The target is a DUF6894 domain-containing protein from Lichenibacterium.

Target sequence: MARYYFDVQDGRGFHRDEIGDEFDSFEEAREQAQALLPDIAREELPDGDLHVITCDVRDESGRIIYRGKLTFEGTRDPPWVPRLD

Starting antibody Fv, numbered sequentially along its heavy (HC) and light (LC) chains: VH: QVQLQQSGPRLVRPSQTLSLTCAISGDSITSRSVSWSWIRQSPSRGLEWLGRTRYKRYWLNDYAVSVKSRITVNPDTSRNQFTLQLNSVTPEDTALYYCARLHRKPLKYGFDYWGQGTLVTVSS VL: QSALTQPASVSGSPGQSITISCTGTSSDVGIIPRVTWYQQHPDKAPKVLLYYVRRRASGVSSRFSGSKSGNTASLTISGLQAEDQADYHCSSYVSSGEFVFGGGTKLTVL

Co-folded model of the target and the binder:
């Protein structure tokens, strides 16, 4: 069991996790980060044609060991789109 | 300090529209870090989230599936307030109605300020 | 019906620890990591205690703690005091974009 911290960068700025949570495994901490990103997106979108949200999983040493990134990108009148055969 | 002050009628007849108002002080209804909700409480169903309004580049509303066909939440920026309209009420809509602010920061989603509550009775 | 199930009541004596459970009753993945706990005294609006399972709100005593295991979130109150007698509610933000509440738990301090 180890403690992990979930730092978020979104359209409103950087939110450092000072509290953290304990997990039995890194995989559980990764799943928490993966669950958090859609929640943030649901609250922050729509917000223009480019919106980037990151969640960094930080361990007790302060090292970032996992980064989840969710990007919304819209393009009006896109000039070219590759076709899949 | 943020305060939410409720007003509106306490008795509504079946089939009519329930209307309540929530006036906000100490915060702006257009604040991007929060959203504005209506929640009701009854002995049979406990706390029940009904819907909310929030401001981005325009107003966005979210409603509970159970009331989506009957509910409207309307913001009023000039008065810094928002309203609940619930159409076609029945005695089952009798409850203590609250307005509440939803905190929207990551890892801090919760209703941190509540109005004083309005007991609305739906009866003939 | 609520996607979150709580016991209707729990009781304890002053100085003891008690635990209130909040169990997800649906297949909605991720509901439990998002659980927020509220305390409600009679004739008062609910007051937030813990965000996201265990993150104490400002001014909340460290006697209140939270945990999760599988599909159940738990609120633990240590050093039980008379003023802890209240209703306790869990809530979550679900994948449909709605907020749901558990049925509530009445805590009686004996």
């Amino acid at each position: 069991m180890a403690r992990y911290y979930f730092d978020v960068q979104d359209g409103r700025g950087f939110h450092r996790d000072e509290i953290g949570d304990e997990f039995d495994s890194f995989e559980e901490a990764r799943e928490q980060a993966q669950a958090l990103l859609p929640d943030i997106a649901r609250e922050e979108l729509p917000d223009g044609d480019l919106h980037v949200i990151t969640c960094d999983v930080r361990d007790e040493s302060g090292r970032i060991i996992y980064r989840g990134k969710l990007t919304f990108e819209g393009t009006r009148d896109p000039p070219w789109v590759p076709r899949l055969d | 300090q943020v305060q939410l002050q409720q007003s509106g009628p306490r008795l509504v007849r079946p089939s009519q529209t329930l209307s309540l108002t929530c006036a906000i002080s100490g915060d702006s209804i257009t604040s991007r870090s929060v959203s504005w909700s209506w929640i009701r409480q009854s002995p049979s169903r406990g706390l029940e989230w009904l819907g909310r309004t929030r401001y981005k580049r325009y107003w966005l509303n979210d409603y509970a599936v159970s009331v989506k066909s009957r509910i409207t939440v309307n913001p009023d920026t000039s008065r810094n307030q928002f309203t609940l309209q619930l159409n076609s009420v029945t005695p089952e809509d009798t409850a203590l109605y609250y307005c509440a602010r939803l905190h929207r920061k990551p890892l801090k989603y919760g209703f941190d300020y509540w109005g004083q509550g309005t007991l609305v009775t739906v009866s003939s | 019906q609520s996607a979150l199930t709580q016991p209707a009541s729990v009781s304890g004596s002053p100085g003891q620890s008690i635990t209130i459970s909040c169990t997800g009753t649906s297949s909605d993945v991720g509901i439990i990591p998002r659980v927020t706990w509220y305390q409600q005294h009679p004739d008062k609006a609910p007051k937030v205690l813990l965000y996201y399972v265990r993150r104490r709100a400002s001014g909340v005593s460290s006697r209140f703690s939270g945990s999760k295991s599988g599909n159940t979130a738990s609120l633990t109150i240590s050093g039980l005091q008379a003023e802890d007698q209240a209703d306790y509610h869990c809530s979550s933000y679900v994948s449909s974009g709605e907020f749901v509440f558990g049925g509530g738990t009445k805590l009686t301090v004996l």

All structures and binding outcomes here are computed predictions, not measurements.

Problem 1. What does LC R55N, in CDR-L2, do to the starting design?

Solution. It ranks far worse. LC Arg55 forms salt bridges with target Asp17 and Asp21, and with asparagine the complex cannot be placed reliably. A short, neutral amide probably cannot hold this acidic pair.

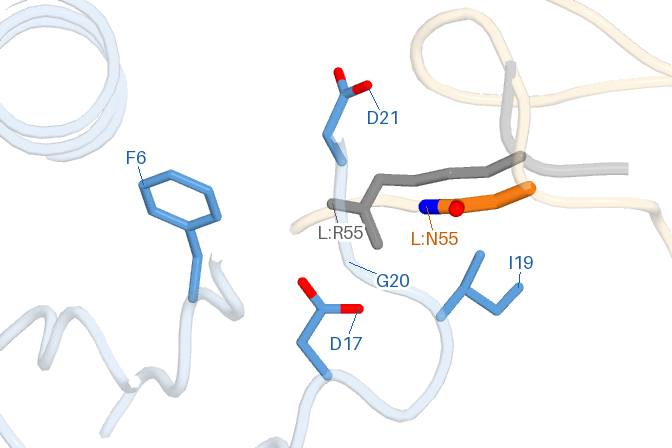
LC R55N near target Asp17 and Asp21, with the old side chain gray, the new one orange and target residues blue. The close-ups each come from a single predicted structure, whose polar contacts are dashed; the discussion ignores those that don't recur across predictions.

Problem 2. How does HC L107V + LC R34Y + LC R54D, spanning CDR-H3, L1 and L2, fare?

Solution. It is predicted to be strongly deleterious. In the baseline, HC Leu107 rests on target Leu36, LC Arg34 pairs with target Asp39, and LC Arg54 lies against target Asp21. The new aspartate may repel Asp21, but the variant's geometry is uncertain and no swap is isolated.

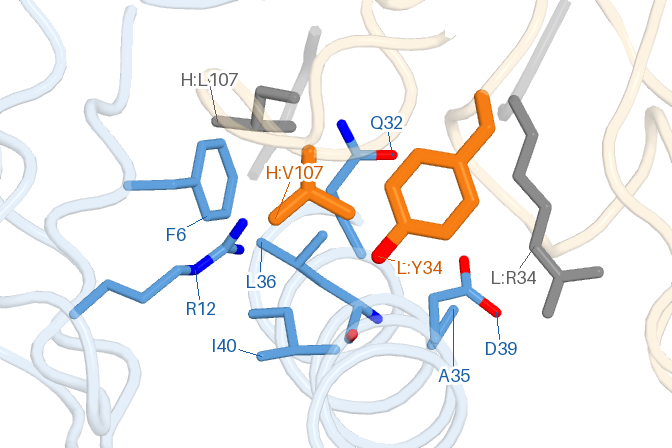
HC L107V + LC R34Y laid onto the baseline pose, near target Leu36 and Asp39.

Problem 3. What is the effect of LC S95T in CDR-L3?

Solution. It is predicted to be neutral. Serine only grazes target Arg42, and threonine makes no lasting contact, suggesting a peripheral position. HC Tyr109 loses its contacts with target Asp39 at no evident cost.

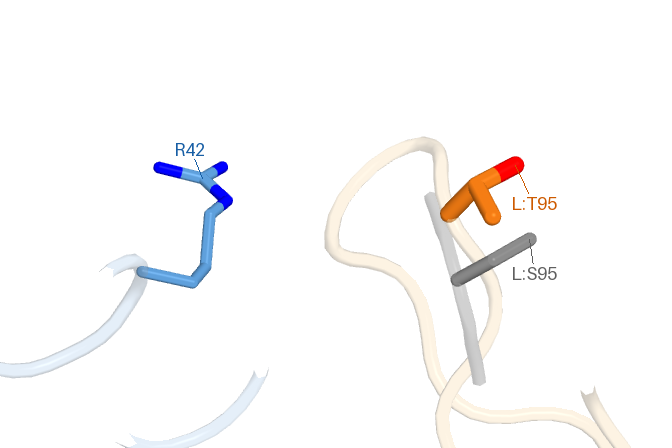
LC S95T beside target Arg42.

Problem 4. Where does LC Y52V, in CDR-L2, rank?

Solution. It ranks worse than the baseline. Tyrosine covers target Leu36 and hydrogen-bonds to Asp39. Valine, which yields no dependable pose, presumably lacks the reach for the first job and has no hydroxyl for the second.

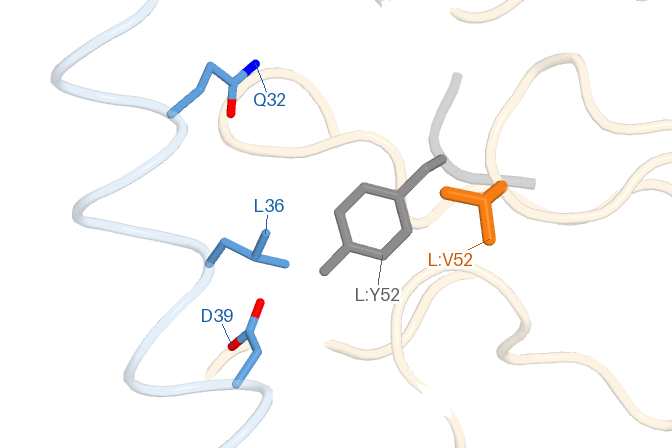
LC Y52V with target Gln32, Leu36 and Asp39.

Problem 5. What follows from HC R57H + LC R55A + LC S95D, in CDR-H2, L2 and L3?

Solution. The variant ranks far worse, and its placement is unresolved. HC Arg57 and LC Ser95 merely brush the target in the baseline. Losing the LC Arg55 salt bridges could suffice, as in Problem 1, though the other swaps may contribute.

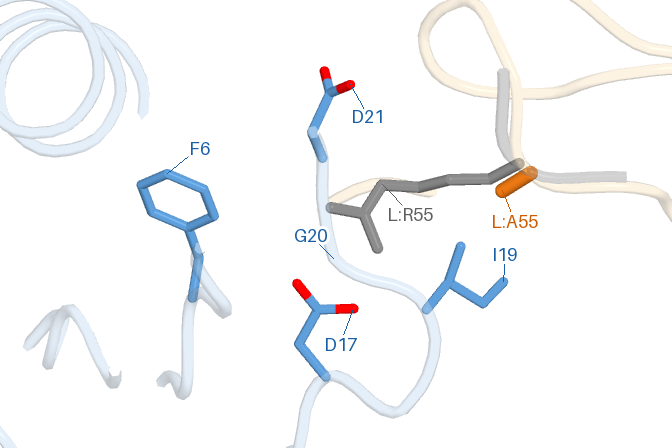
LC R55A near target Asp17, Ile19 and Asp21.

Problem 6. How does HC K56I + LC R54K + LC S95N, in the same loops, compare?

Solution. It is predicted to be deleterious. HC Lys56 lies along target Glu44 and hydrogen-bonds to its backbone, a bond the isoleucine side chain cannot make. With simultaneous swaps and no trustworthy structure, that remains just one possible cause.

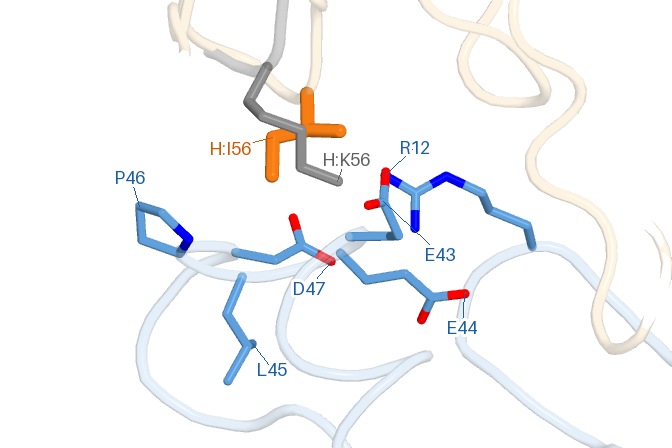
HC K56I near target Glu43, Glu44 and Pro46.

Problem 7. What does LC G97I do in CDR-L3?

Solution. It ranks about the same. Glycine and isoleucine both just skim target Arg42, so the added bulk appears tolerated but unused.

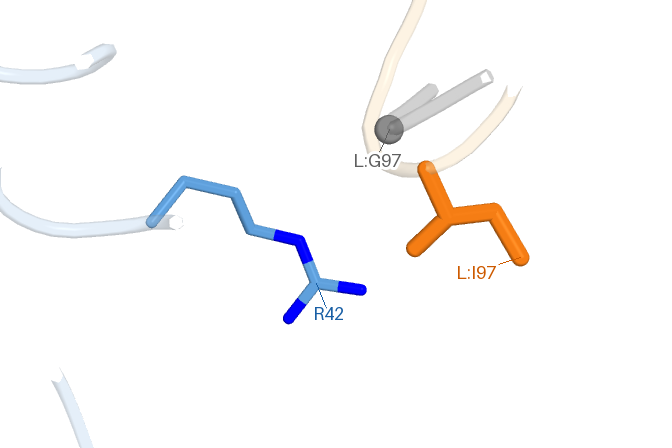
LC G97I beside target Arg42.

Problem 8. What happens with HC R52Y in CDR-H2?

Solution. The variant ranks worse. The arginine's salt bridge to target Glu43 is removed, and no convincing pose emerges. The site seems to call for a positive charge, which tyrosine lacks.

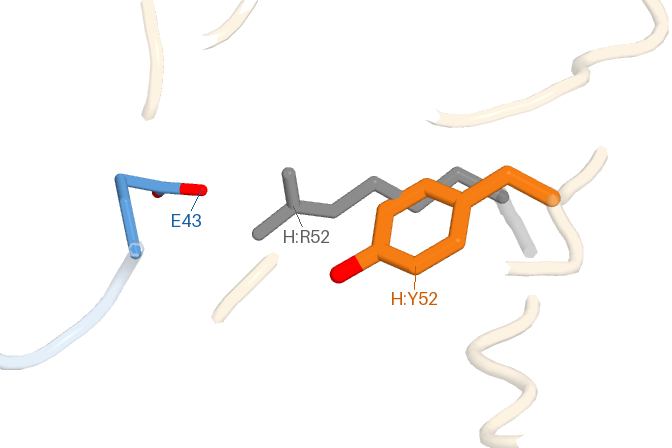
HC R52Y with target Glu43.

Problem 9. How does LC R34Y, in CDR-L1, fare alone?

Solution. It is predicted to be deleterious. Arginine both lies against target Asp39 and complements its charge, whereas tyrosine leaves the docking uncertain. The lost salt bridge is the likely cost, and may explain part of Problem 2.

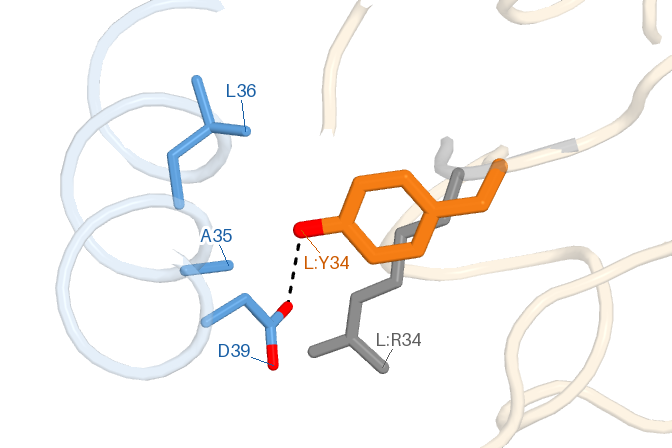
LC R34Y near target Ala35, Leu36 and Asp39.

Problem 10. Where does HC R57Y, in CDR-H2, rank?

Solution. It ranks worse. Arginine hardly reaches target Asp47 and Gly48, while tyrosine settles on Pro46 and Asp47 and hydrogen-bonds to the latter. Elsewhere, however, LC Tyr52 loses its hydrogen bond to target Asp39, and LC Arg55 its salt bridge to target Asp21. These losses may outweigh the local gain.

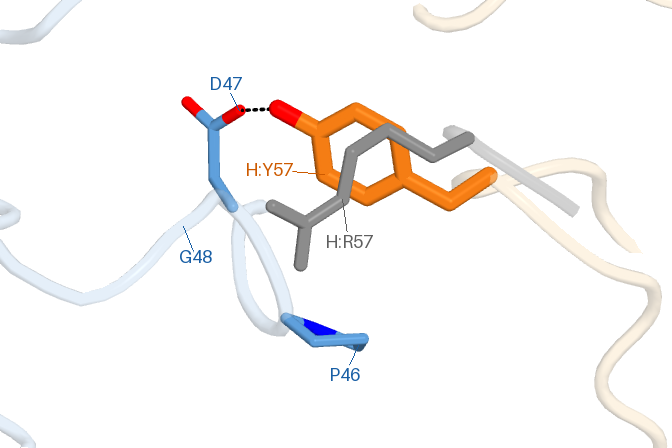
HC R57Y with target Pro46, Asp47 and Gly48.

Problem 11. What is the effect of HC R104F in CDR-H3?

Solution. It is predicted to be beneficial and becomes the baseline. Arginine forms a salt bridge with target Glu43 but sits near the like charge of target Arg12. Phenylalanine instead packs against Ile40 and Glu43, while HC Tyr109 trades its contacts with target Asp39 for a hydrogen bond to Glu43. Less repulsion and more nonpolar packing plausibly repay the lost polar bonds.

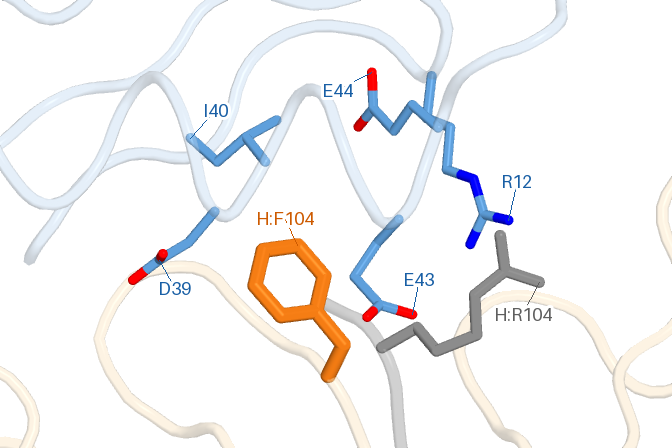
HC R104F among target Arg12, Ile40 and Glu43.

Problem 12. What does LC R54K, in CDR-L2, do on its own?

Solution. It is predicted to be neutral and is not kept. In this baseline, arginine touches and forms a salt bridge with target Asp21. Lysine hydrogen-bonds to the backbone of target Glu22 instead, apparently an even exchange.

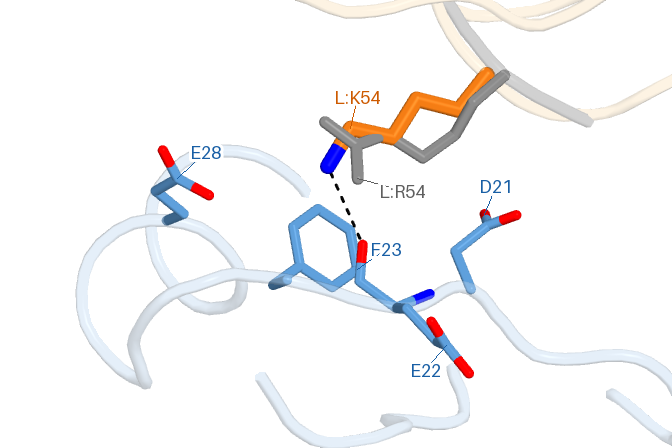
LC R54K near target Asp21, Glu22 and Phe23.

Problem 13. How does LC G30R, in CDR-L1, compare?

Solution. It ranks far better and is carried forward. Neither residue contacts the target consistently. Elsewhere, HC Phe104 and Tyr109 gain packing against target Asp39, and Tyr109 hydrogen-bonds to target Arg42, while several LC contacts disappear. The effect may be indirect, and the contacts do not explain its size.

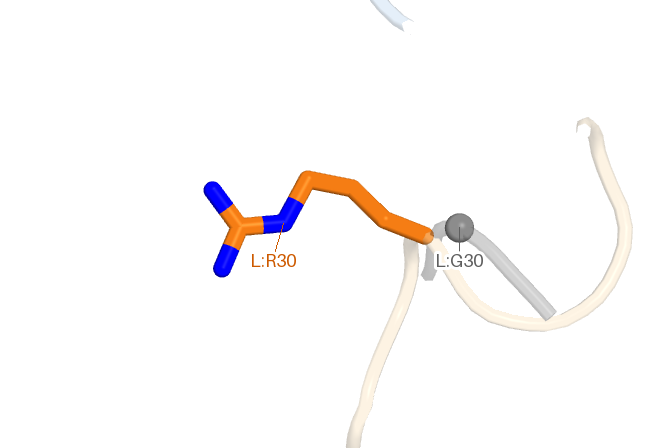
LC G30R, with no target residue close enough to draw.

Problem 14. What follows from HC K56T + HC F104V + LC R34Y, in CDR-H2, H3 and L1?

Solution. The variant ranks far worse, and its pose shifts. Threonine bonds to the target backbone at Pro46 rather than Glu44. Valine reaches only target Glu43, where phenylalanine also covers Leu36, Asp39 and Ile40. Tyrosine turns the Asp39 salt bridge into a hydrogen bond, and HC Leu107 leaves target Phe6 and Gln32. Any of these changes could contribute.

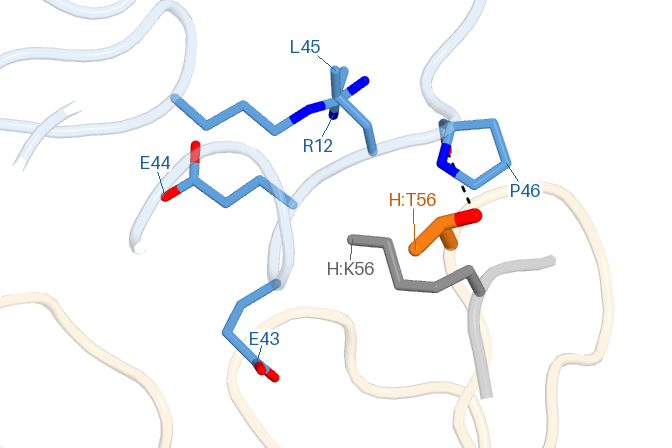
HC K56T near target Glu44, Leu45 and Pro46.

Problem 15. What happens with HC K108R + LC R30G + LC Y93I, in CDR-H3, L1 and L3?

Solution. The variant ranks better and becomes the baseline. HC 108 and LC 30 have no stable target contact before or after, and isoleucine leans on target Arg42 as tyrosine does. HC Lys56 gains a hydrogen bond to the backbone of target Glu43. No single swap can be credited, and the contacts do not explain why undoing LC G30R is tolerated.

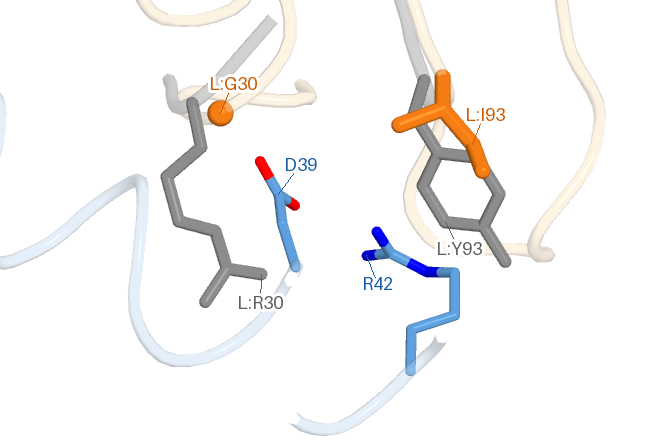
LC Y93I + LC R30G with target Asp39 and Arg42.

Problem 16. What does HC L107I do in CDR-H3?

Solution. It is predicted to be strongly deleterious. Leucine nestles among target Phe6, Gln32 and Leu36, whereas isoleucine lies against Asp17. HC Lys56 and Tyr109 also lose hydrogen bonds to the target. The two residues are isomers, so branching next to the backbone probably spoils the fit.

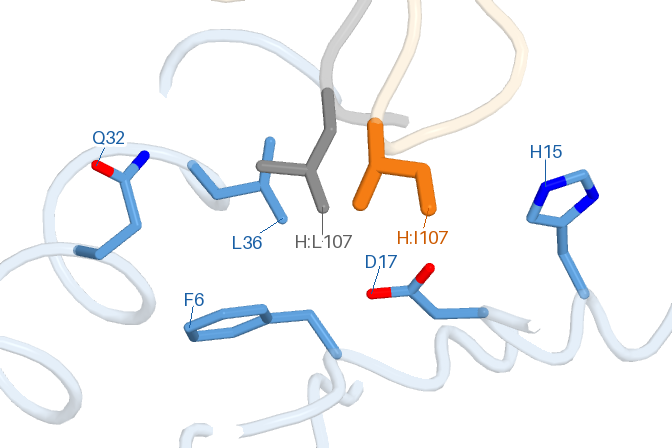
HC L107I among target Phe6, Asp17, Gln32 and Leu36.

The best design is the variant from Problem 15. It differs from the start by HC R104F + HC K108R + LC Y93I, ranks far better than it, and has a confidently predicted interface.

Final sequence: VH: QVQLQQSGPRLVRPSQTLSLTCAISGDSITSRSVSWSWIRQSPSRGLEWLGRTRYKRYWLNDYAVSVKSRITVNPDTSRNQFTLQLNSVTPEDTALYYCARLHFKPLRYGFDYWGQGTLVTVSS VL: QSALTQPASVSGSPGQSITISCTGTSSDVGIIPRVTWYQQHPDKAPKVLLYYVRRRASGVSSRFSGSKSGNTASLTISGLQAEDQADYHCSSIVSSGEFVFGGGTKLTVL

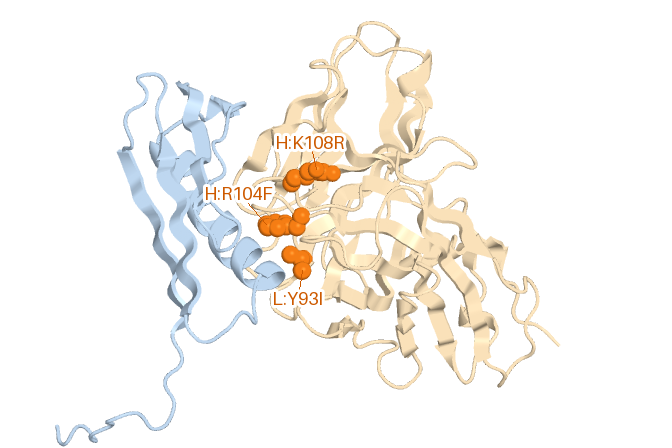
The final complex, with the target pale blue, the binder pale orange and side chains that differ from the start as orange spheres.

Against this target, the predictions favor positive charges around a nonpolar CDR-H3. Arginine is preferred at LC 55 for target Asp17 and Asp21, at LC 34 for target Asp39, and at HC 52 for target Glu43. Near target Arg12, however, HC 104 does better with phenylalanine, which packs against the helix at Ile40. HC 107 favors leucine against target Phe6 and Leu36, and LC 52 favors tyrosine, with a ring for target Leu36 and a hydroxyl for Asp39. HC Lys56, Pro106 and Tyr109 also carry the modelled interface, though none is varied alone.

LC 54, 95 and 97 tolerate the single swaps tried. The predictions argue against neutralizing the three key arginines, putting a beta-branched residue at HC 107, or adding contacts near target Pro46 at the expense of those with Asp21 and Asp39.